Engineer: What surface does this 84-residue minibinder cover on its target, an Rrf2 family transcriptional regulator from Anaerostipes?

Target: MLISRETDYALRILRALSDGEKRSIEEICSLEATPKQFAYRIIKKLEKAGWIIIMRGAEGGCRLTADLHDVSLYDLIHGLGSDFCINACFQEGYECTRASVCEDPCHIKKGLIRVQESLEKELKDVNLHSLIFGTQD

Starting binder: SEERAARIRDAILFSFYEAFDEYGLDDVYDEQFERLERLMKKYSLEESLERLREEAEREGREELVEAYDEILEEAERILEEAAQ

Computed backbone of the complex, before any changes:
């Protein structure tokens, strides 16, 4: 899938926090039917990206700190540590099976760069508020 | 209250995730969390963590034992704070 399950669950978590309320992970997971093991991992990544705050201890919980109009779907995918790649050639550490017989540059990869860039532009043009609440253009 | 109990469990489970990250145990996090959830059907969160530590020790997984020691120490601290 082009949009990972981790990205989908992250959108659900951000939706549960979108009213500005402080919520426990159990509350978030109940509201959005998200598995707890994914939720703890994803919420830590969202905190590291600066989009939520986690309050620790007995008085803890999670709360949204970002304006979701200012966070793109591209930002979310990359903040979760994911790479959005249309082809294996774009993945870090890729070794082409034809490297010994191909001369540089690879014309297939060169042609696909334009498609990759176009998709990245589209992902940057979608903000999370519009995506969650259905106000996309 | 149930809300307060949930917040205490959250705090302990965040320390669970953080310890696995600190000790470089990301590759076994999902497996261990699933074991934790199964144990929690029978036991408290703290008892479940103690049993997971014992399992790790029997399996010779030294870094995992160290992670669980840290998790249990933090869980005790959180529970003591909540009792005040």
């Amino acid at each position: 899938m082009l949009i990972s399950r981790e990205t989908d669950y992250a959108l659900r978590i951000l939706r549960a926090l979108s009213d500005g309320e402080k919520r426990s992970i159990e509350e978030i997971c109940s509201l959005e039917a998200t598995p707890k093991q994914f939720a703890y991992r994803i919420i830590k990544k969202l905190e590291k990206a600066g989009w939520i705050i986690i309050m620790r201890g007995a008085e803890g919980g999670c709360r949204l700190t970002a304006d979701l109009h200012d966070v793109s779907l591209y930002d979310l995918i990359h903040g979760l540590g994911s790479d959005f790649c249309i082809n294996a050639c774009f993945q870090e550490g890729y070794e082409c099976t034809r490297a010994s017989v191909c001369e540089d540059p690879c014309h297939i990869k060169k042609g696909l760069i334009r498609v990759q860039e176009s998709l990245e532009k589209e992902l940057k043009d979608v903000n999370l508020h519009s995506l969650i609440f259905g106000t996309q253009d | 209250s149930e809300e307060r109990a949930a917040r205490i469990r959250d705090a302990i489970l965040f320390s669970f995730y953080e310890a696995f990250d600190e000790y470089g145990l990301d590759d076994v996090y999902d497996e261990q969390f699933e074991r934790l959830e199964r144990l929690m059907k029978k036991y408290s969160l703290e008892e479940s963590l103690e049993r997971l530590r014992e399992e790790a020790e029997r399996e010779g997984r030294e870094e995992l034992v160290e992670a669980y020691d840290e998790i249990l120490e933090e869980a005790e601290r959180i529970l003591e704070e909540a009792a005040q």

Analyst: It covers a helical patch, including target Ile25, Gln37, Tyr40 and Lys44, and the loop from Arg56 to Gly60. Structures and binding effects alike are computed, not measured, and each verdict reflects how a prediction rates the interface.

Engineer: What do the binder mutations Phe33 to Gln and Glu37 to Asn do to binding?

Analyst: Predicted binding becomes weaker. In helix 2, Phe33 originally rests against target Lys36, Gln37 and Tyr40, while Glu37 only grazes the surface. The variant cannot be placed reliably, so its contacts are unknown.

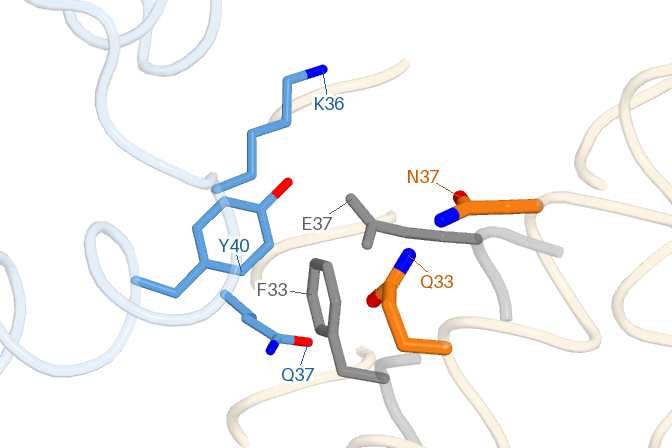
Phe33 to Gln and Glu37 to Asn, with old side chains gray, new ones orange, and target Lys36, Gln37 and Tyr40 blue. Each close-up shows one of several predicted models, with close polar atoms joined by dashes; the description keeps to bonds found in a majority of the models.

Engineer: With Arg7 to Ser and Glu18 to Asp, is binding tightened or loosened?

Analyst: Greatly tightened, the prediction says, making this the best design so far. In helix 1, Ser7 removes a positive charge near target Lys22 and hydrogen-bonds to the backbone of target Gly57 and Gly60. Asp18 keeps the salt bridge to target Lys44 but loses the one to Arg56. A small polar residue may suit that loop, though neither mutation is tested alone.

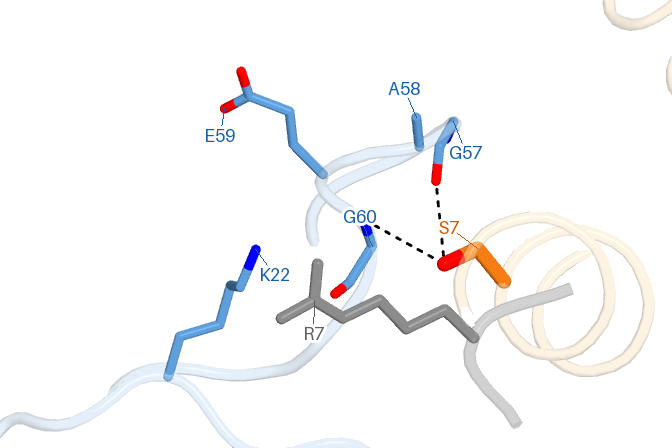
Arg7 to Ser beside target Lys22, Gly57 and Gly60.

Engineer: Tell me if adding Met40 to Lys and Lys42 to Arg compromises binding.

Analyst: Yes, predicted binding is compromised. Neither helix 2 position has a lasting contact beforehand. Arg42 still has none, while Lys40 sits near target Lys36, which may repel it.

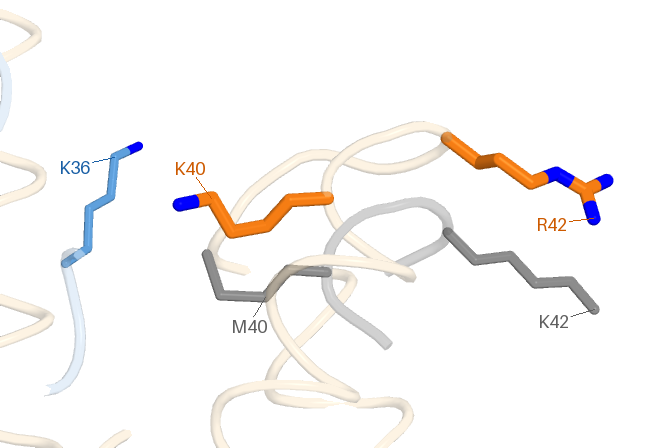
Met40 to Lys and Lys42 to Arg, with target Lys36.

Engineer: What happens when the binder carries Phe14 to Leu and Phe33 to Asn?

Analyst: Binding is expected to deteriorate. Leu14 keeps most of the ring's partners, losing target Ile43 and adding Arg56, while Asn33 merely brushes target Gln37. Poorer packing at either site could be responsible.

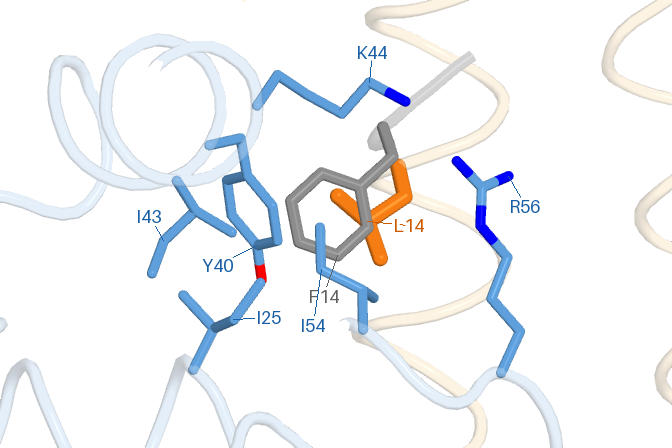
Phe14 to Leu among target Ile25, Tyr40, Ile43 and Ile54.

Engineer: Do Ala5 to Arg and Phe33 to Ser leave affinity intact?

Analyst: No, predicted affinity drops sharply. Position 5 in helix 1 has no regular partner before or after. Ser33 loses all the ring's contacts, presumably because it is too short.

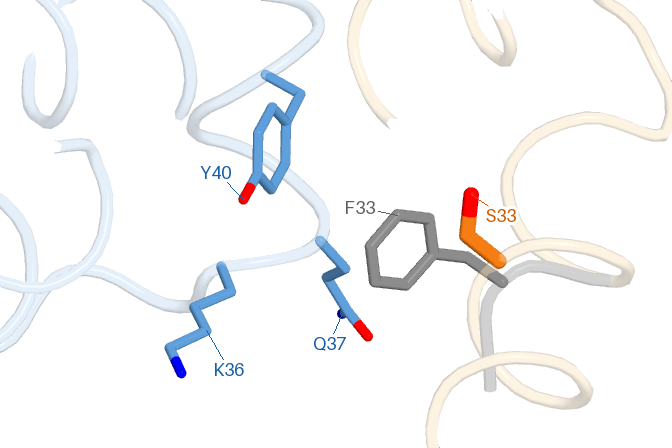
Phe33 to Ser opposite target Lys36, Gln37 and Tyr40.

Engineer: What consequence do Tyr29 to Leu and Phe33 to Asn have?

Analyst: Modelled binding becomes much weaker. Tyr29, in helix 2, lies against target Gln37 and hydrogen-bonds to its backbone. Leucine's side chain cannot make that bond and only skims target Arg41. Asn33 touches target Gln37 but gives up Lys36 and Tyr40.

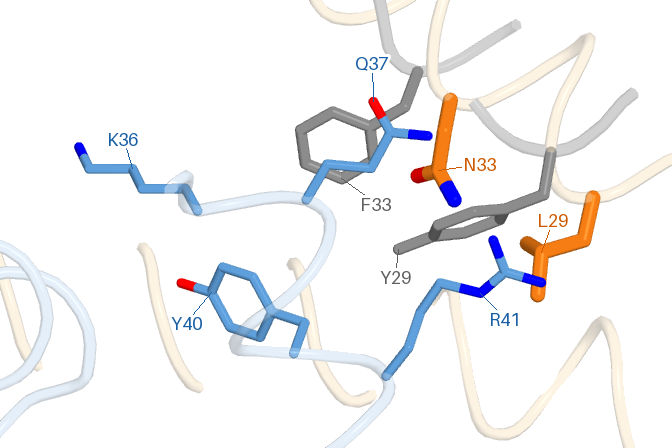
Tyr29 to Leu and Phe33 to Asn near target Gln37, Tyr40 and Arg41.

Engineer: Do Asp10 to Thr and Phe33 to Glu tighten or loosen binding?

Analyst: They loosen it greatly, by the prediction. In helix 1, Thr10 trades aspartate's hydrogen bond with target Tyr40 for one to the target's Ile25 backbone. Glu33 retains only target Gln37. Both positions thus let go of Tyr40, which may explain the loss.

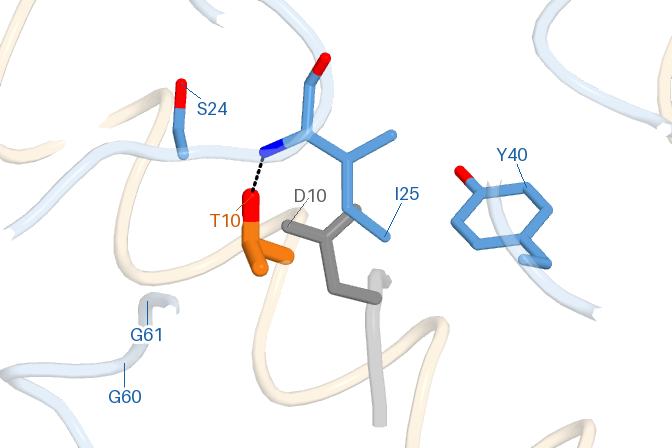
Asp10 to Thr beside target Ser24, Ile25 and Tyr40.

Engineer: Tell me if Tyr29 to Ile and Phe33 to Ser compromise binding.

Analyst: Yes, severely, as computed. Ile29 loses tyrosine's hold on target Gln37, and Ser33 scarcely reaches that residue. These smaller side chains seem unable to replace the rings.

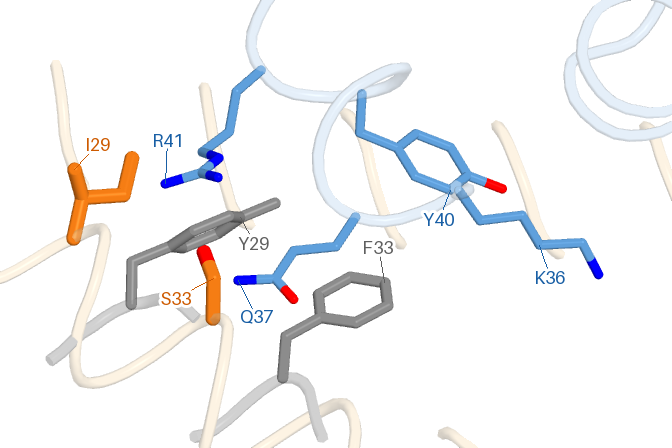
Tyr29 to Ile and Phe33 to Ser facing target Gln37, Tyr40 and Arg41.

Engineer: What happens with Ser7 to Ala and Tyr29 to His?

Analyst: Predicted binding deteriorates greatly. Ala7 touches target Gly60 but lacks serine's hydroxyl and its loop hydrogen bonds. His29 loses the bond to target Gln37 and makes only glancing contact, so a ring alone may not suffice.

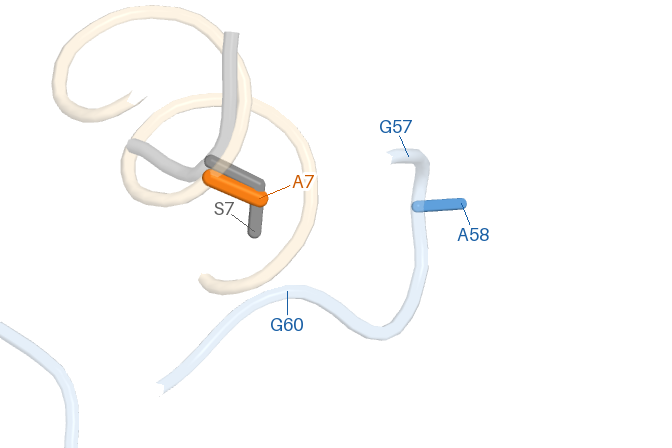
Ser7 to Ala beside target Gly57, Ala58 and Gly60.

Engineer: Do Glu34 to Ile and Glu81 to Thr leave affinity intact?

Analyst: Yes, predicted affinity is about the same, and they are not kept. Before and after, position 34 in helix 2 only grazes target Gln37, and position 81 in helix 4 has no stable contact.

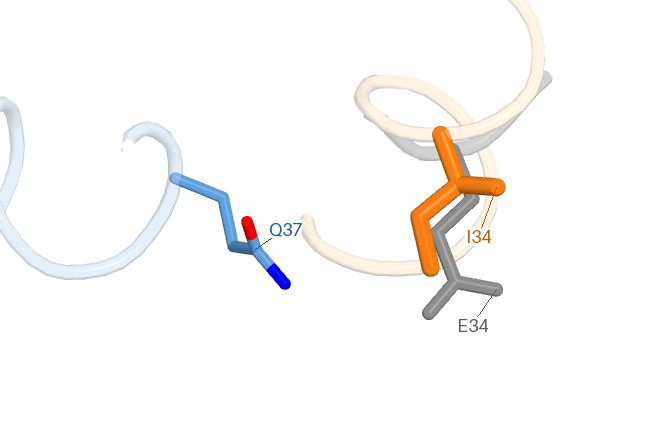
Glu34 to Ile near target Gln37.

Engineer: What consequence do Ile8 to Val and Tyr17 to Ser have?

Analyst: Predicted binding becomes stronger, so both helix 1 mutations join the best design so far. Val8 meets target Ala58, where isoleucine has no lasting contact. Tyr17 leans on target Arg41 and Lys44, whereas Ser17 keeps only Lys44 and hydrogen-bonds to it. Binder Arg4 also gains a salt bridge to target Glu59. The trial cannot apportion the credit.

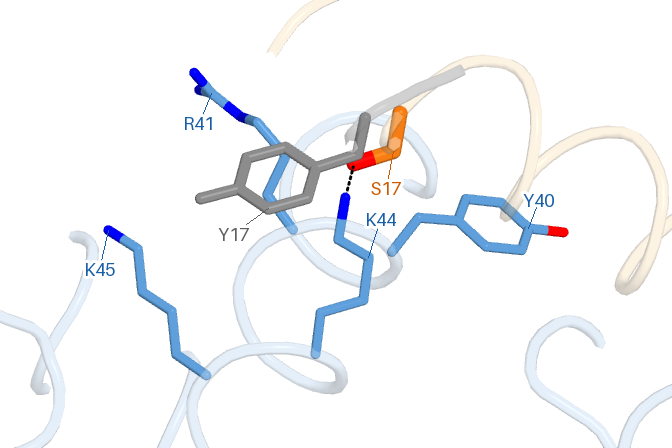
Tyr17 to Ser beside target Arg41 and Lys44.

Engineer: With Ala11 to Gly and Asp26 to Glu added, is binding tightened or loosened?

Analyst: Loosened, as modelled. Position 11 skims the target loop either way, and position 26, in a binder loop, remains without a partner. Binder Asp10 loses its packing against target Tyr40. Glycine might destabilize helix 1, but the contacts give no clear explanation.

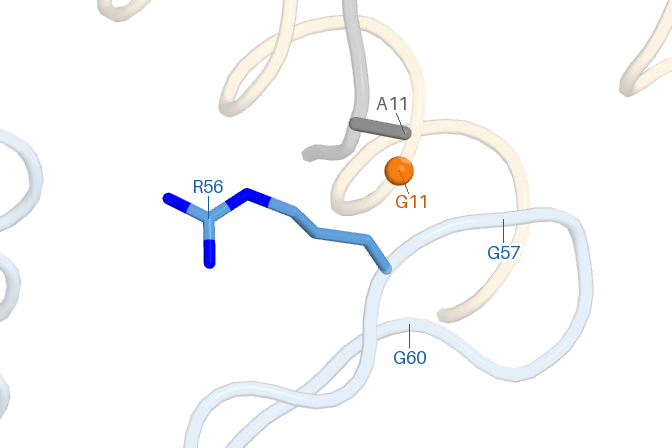
Ala11 to Gly near target Arg56, Gly57 and Gly60.

Engineer: Tell me if Arg9 to Asn and Phe33 to Asp compromise binding.

Analyst: Yes, predicted binding suffers badly, and no dependable arrangement emerges. The mutations remove both the charge that pairs Arg9 with target Glu26 and the ring lying against target Tyr40.

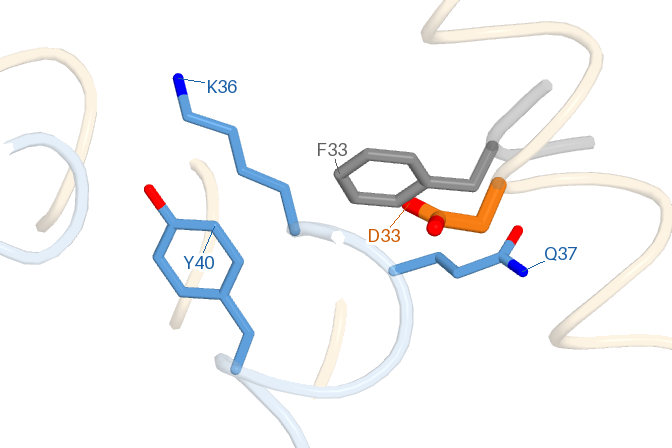
Phe33 to Asp with target Lys36, Gln37 and Tyr40.

Engineer: What happens with Leu13 to Gly and Met40 to Ala?

Analyst: Binding is expected to stay level, and neither is kept. Gly13, in helix 1, largely gives up leucine's contact with target Tyr40, suggesting it is dispensable here. Binder position 40 stays off the interface.

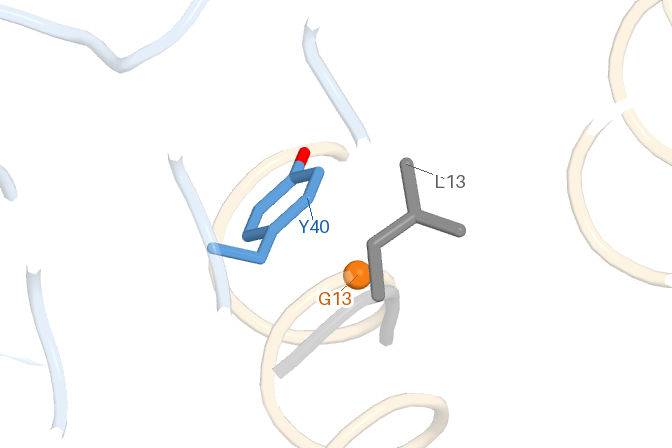
Leu13 to Gly beside target Tyr40.

Engineer: Do Leu13 to Gly and Tyr29 to Leu leave affinity intact?

Analyst: No, computed affinity drops steeply, and the binder's placement becomes uncertain. Since the previous trial tolerates Gly13, suspicion falls on losing Tyr29's contacts with target Gln37 and Arg41, though the losses may compound.

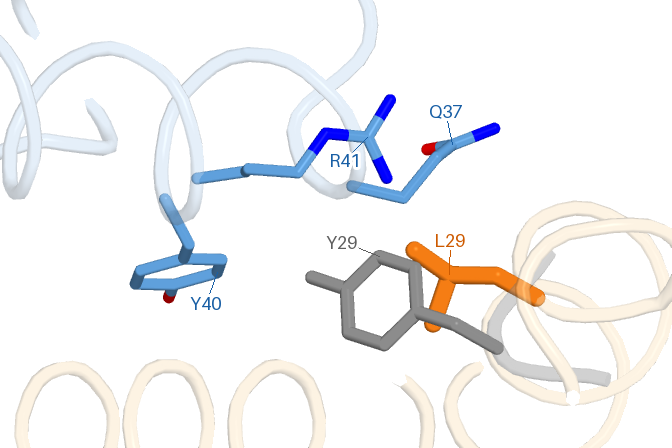
Tyr29 to Leu with target Gln37, Tyr40 and Arg41.

Engineer: What consequence do Ser7 to Arg and Ser17 to Lys have?

Analyst: Predicted binding becomes weaker. The serines' hydrogen bonds to target Gly60 and Lys44 disappear. Arg7 sits near target Lys22 and Lys17 near target Arg41, so repulsion plausibly adds to the cost.

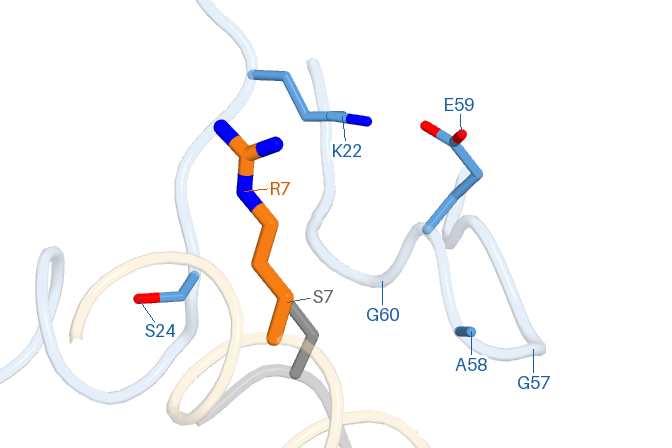
Ser7 to Arg near target Lys22, Glu59 and Gly60.

Engineer: Do Arg9 to Glu and Ser17 to Tyr tighten or loosen binding?

Analyst: They loosen it, going by the prediction. Glu9 forfeits helix 1's salt bridge to target Glu26. Tyr17 regains contact with target Arg41 but loses the hydrogen bond to target Lys44. Either could matter.

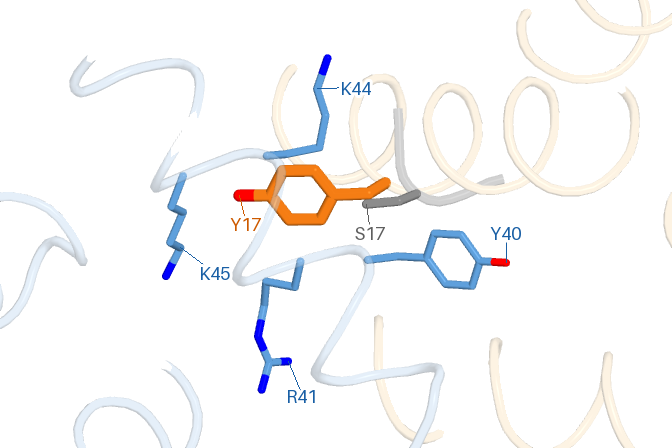
Ser17 to Tyr beside target Arg41 and Lys44.

Engineer: What happens with Phe14 to Asp and Asp18 to Gly?

Analyst: Modelled binding deteriorates greatly, leaving no trustworthy placement. Phe14 nestles among target Ile25, Tyr40, Ile43 and Ile54, where burying a charge is probably costly. Glycine also cannot make Asp18's salt bridges, which in the best design so far reach target Lys44 and Arg56.

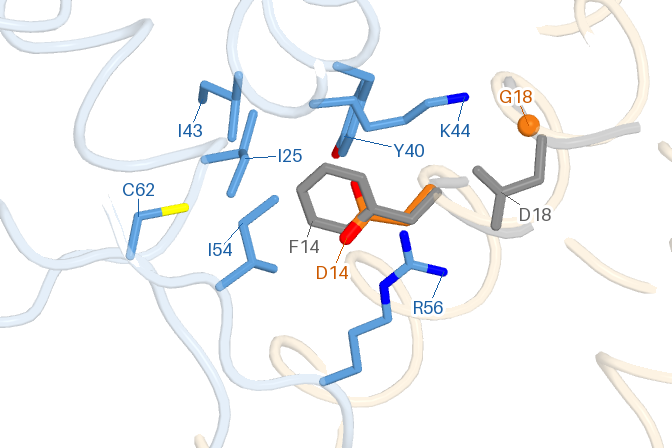
Phe14 to Asp and Asp18 to Gly, laid onto the earlier design's pose, with target Ile25, Tyr40, Lys44 and Arg56.

Engineer: Which design is best overall?

Analyst: The one carrying Arg7 to Ser, Ile8 to Val, Tyr17 to Ser and Glu18 to Asp. It is predicted to bind far better than the start, with a confidently modelled interface.

Its sequence: SEERAASVRDAILFSFSDAFDEYGLDDVYDEQFERLERLMKKYSLEESLERLREEAEREGREELVEAYDEILEEAERILEEAAQ

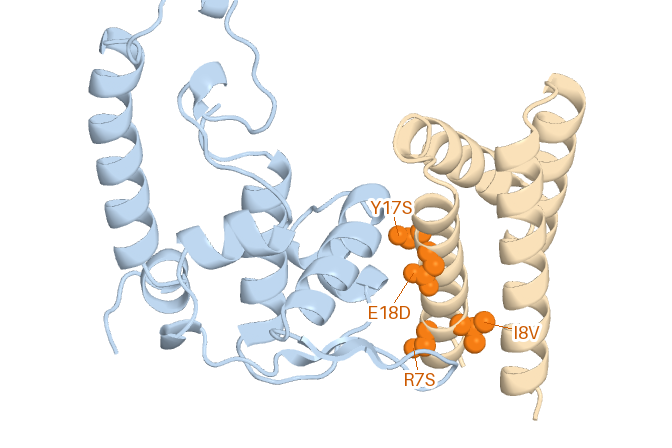
The final complex, with the target pale blue, the binder pale orange and side chains that differ from the start as orange spheres.

Engineer: What does this target want from a binder?

Analyst: The predictions favor aromatic anchors: Phe14 in the hydrophobic patch around target Ile25 and Ile54, Tyr29 bonded to the target's Gln37 backbone, and Phe33 against target Lys36, Gln37 and Tyr40. Around them, they favor small polar Ser7 at the target's glycine-rich loop, Val8 against target Ala58, and Ser17 at target Lys44. The favored charged residues are Arg9 facing target Glu26, Asp10 bonded to target Tyr40, and Asp18 facing target Lys44 and Arg56.

They disfavor smaller or polar replacements for the anchors, and positive charges near target Lys22, Lys36 or Arg41. Because the mutations come in pairs, each position's preference remains an inference.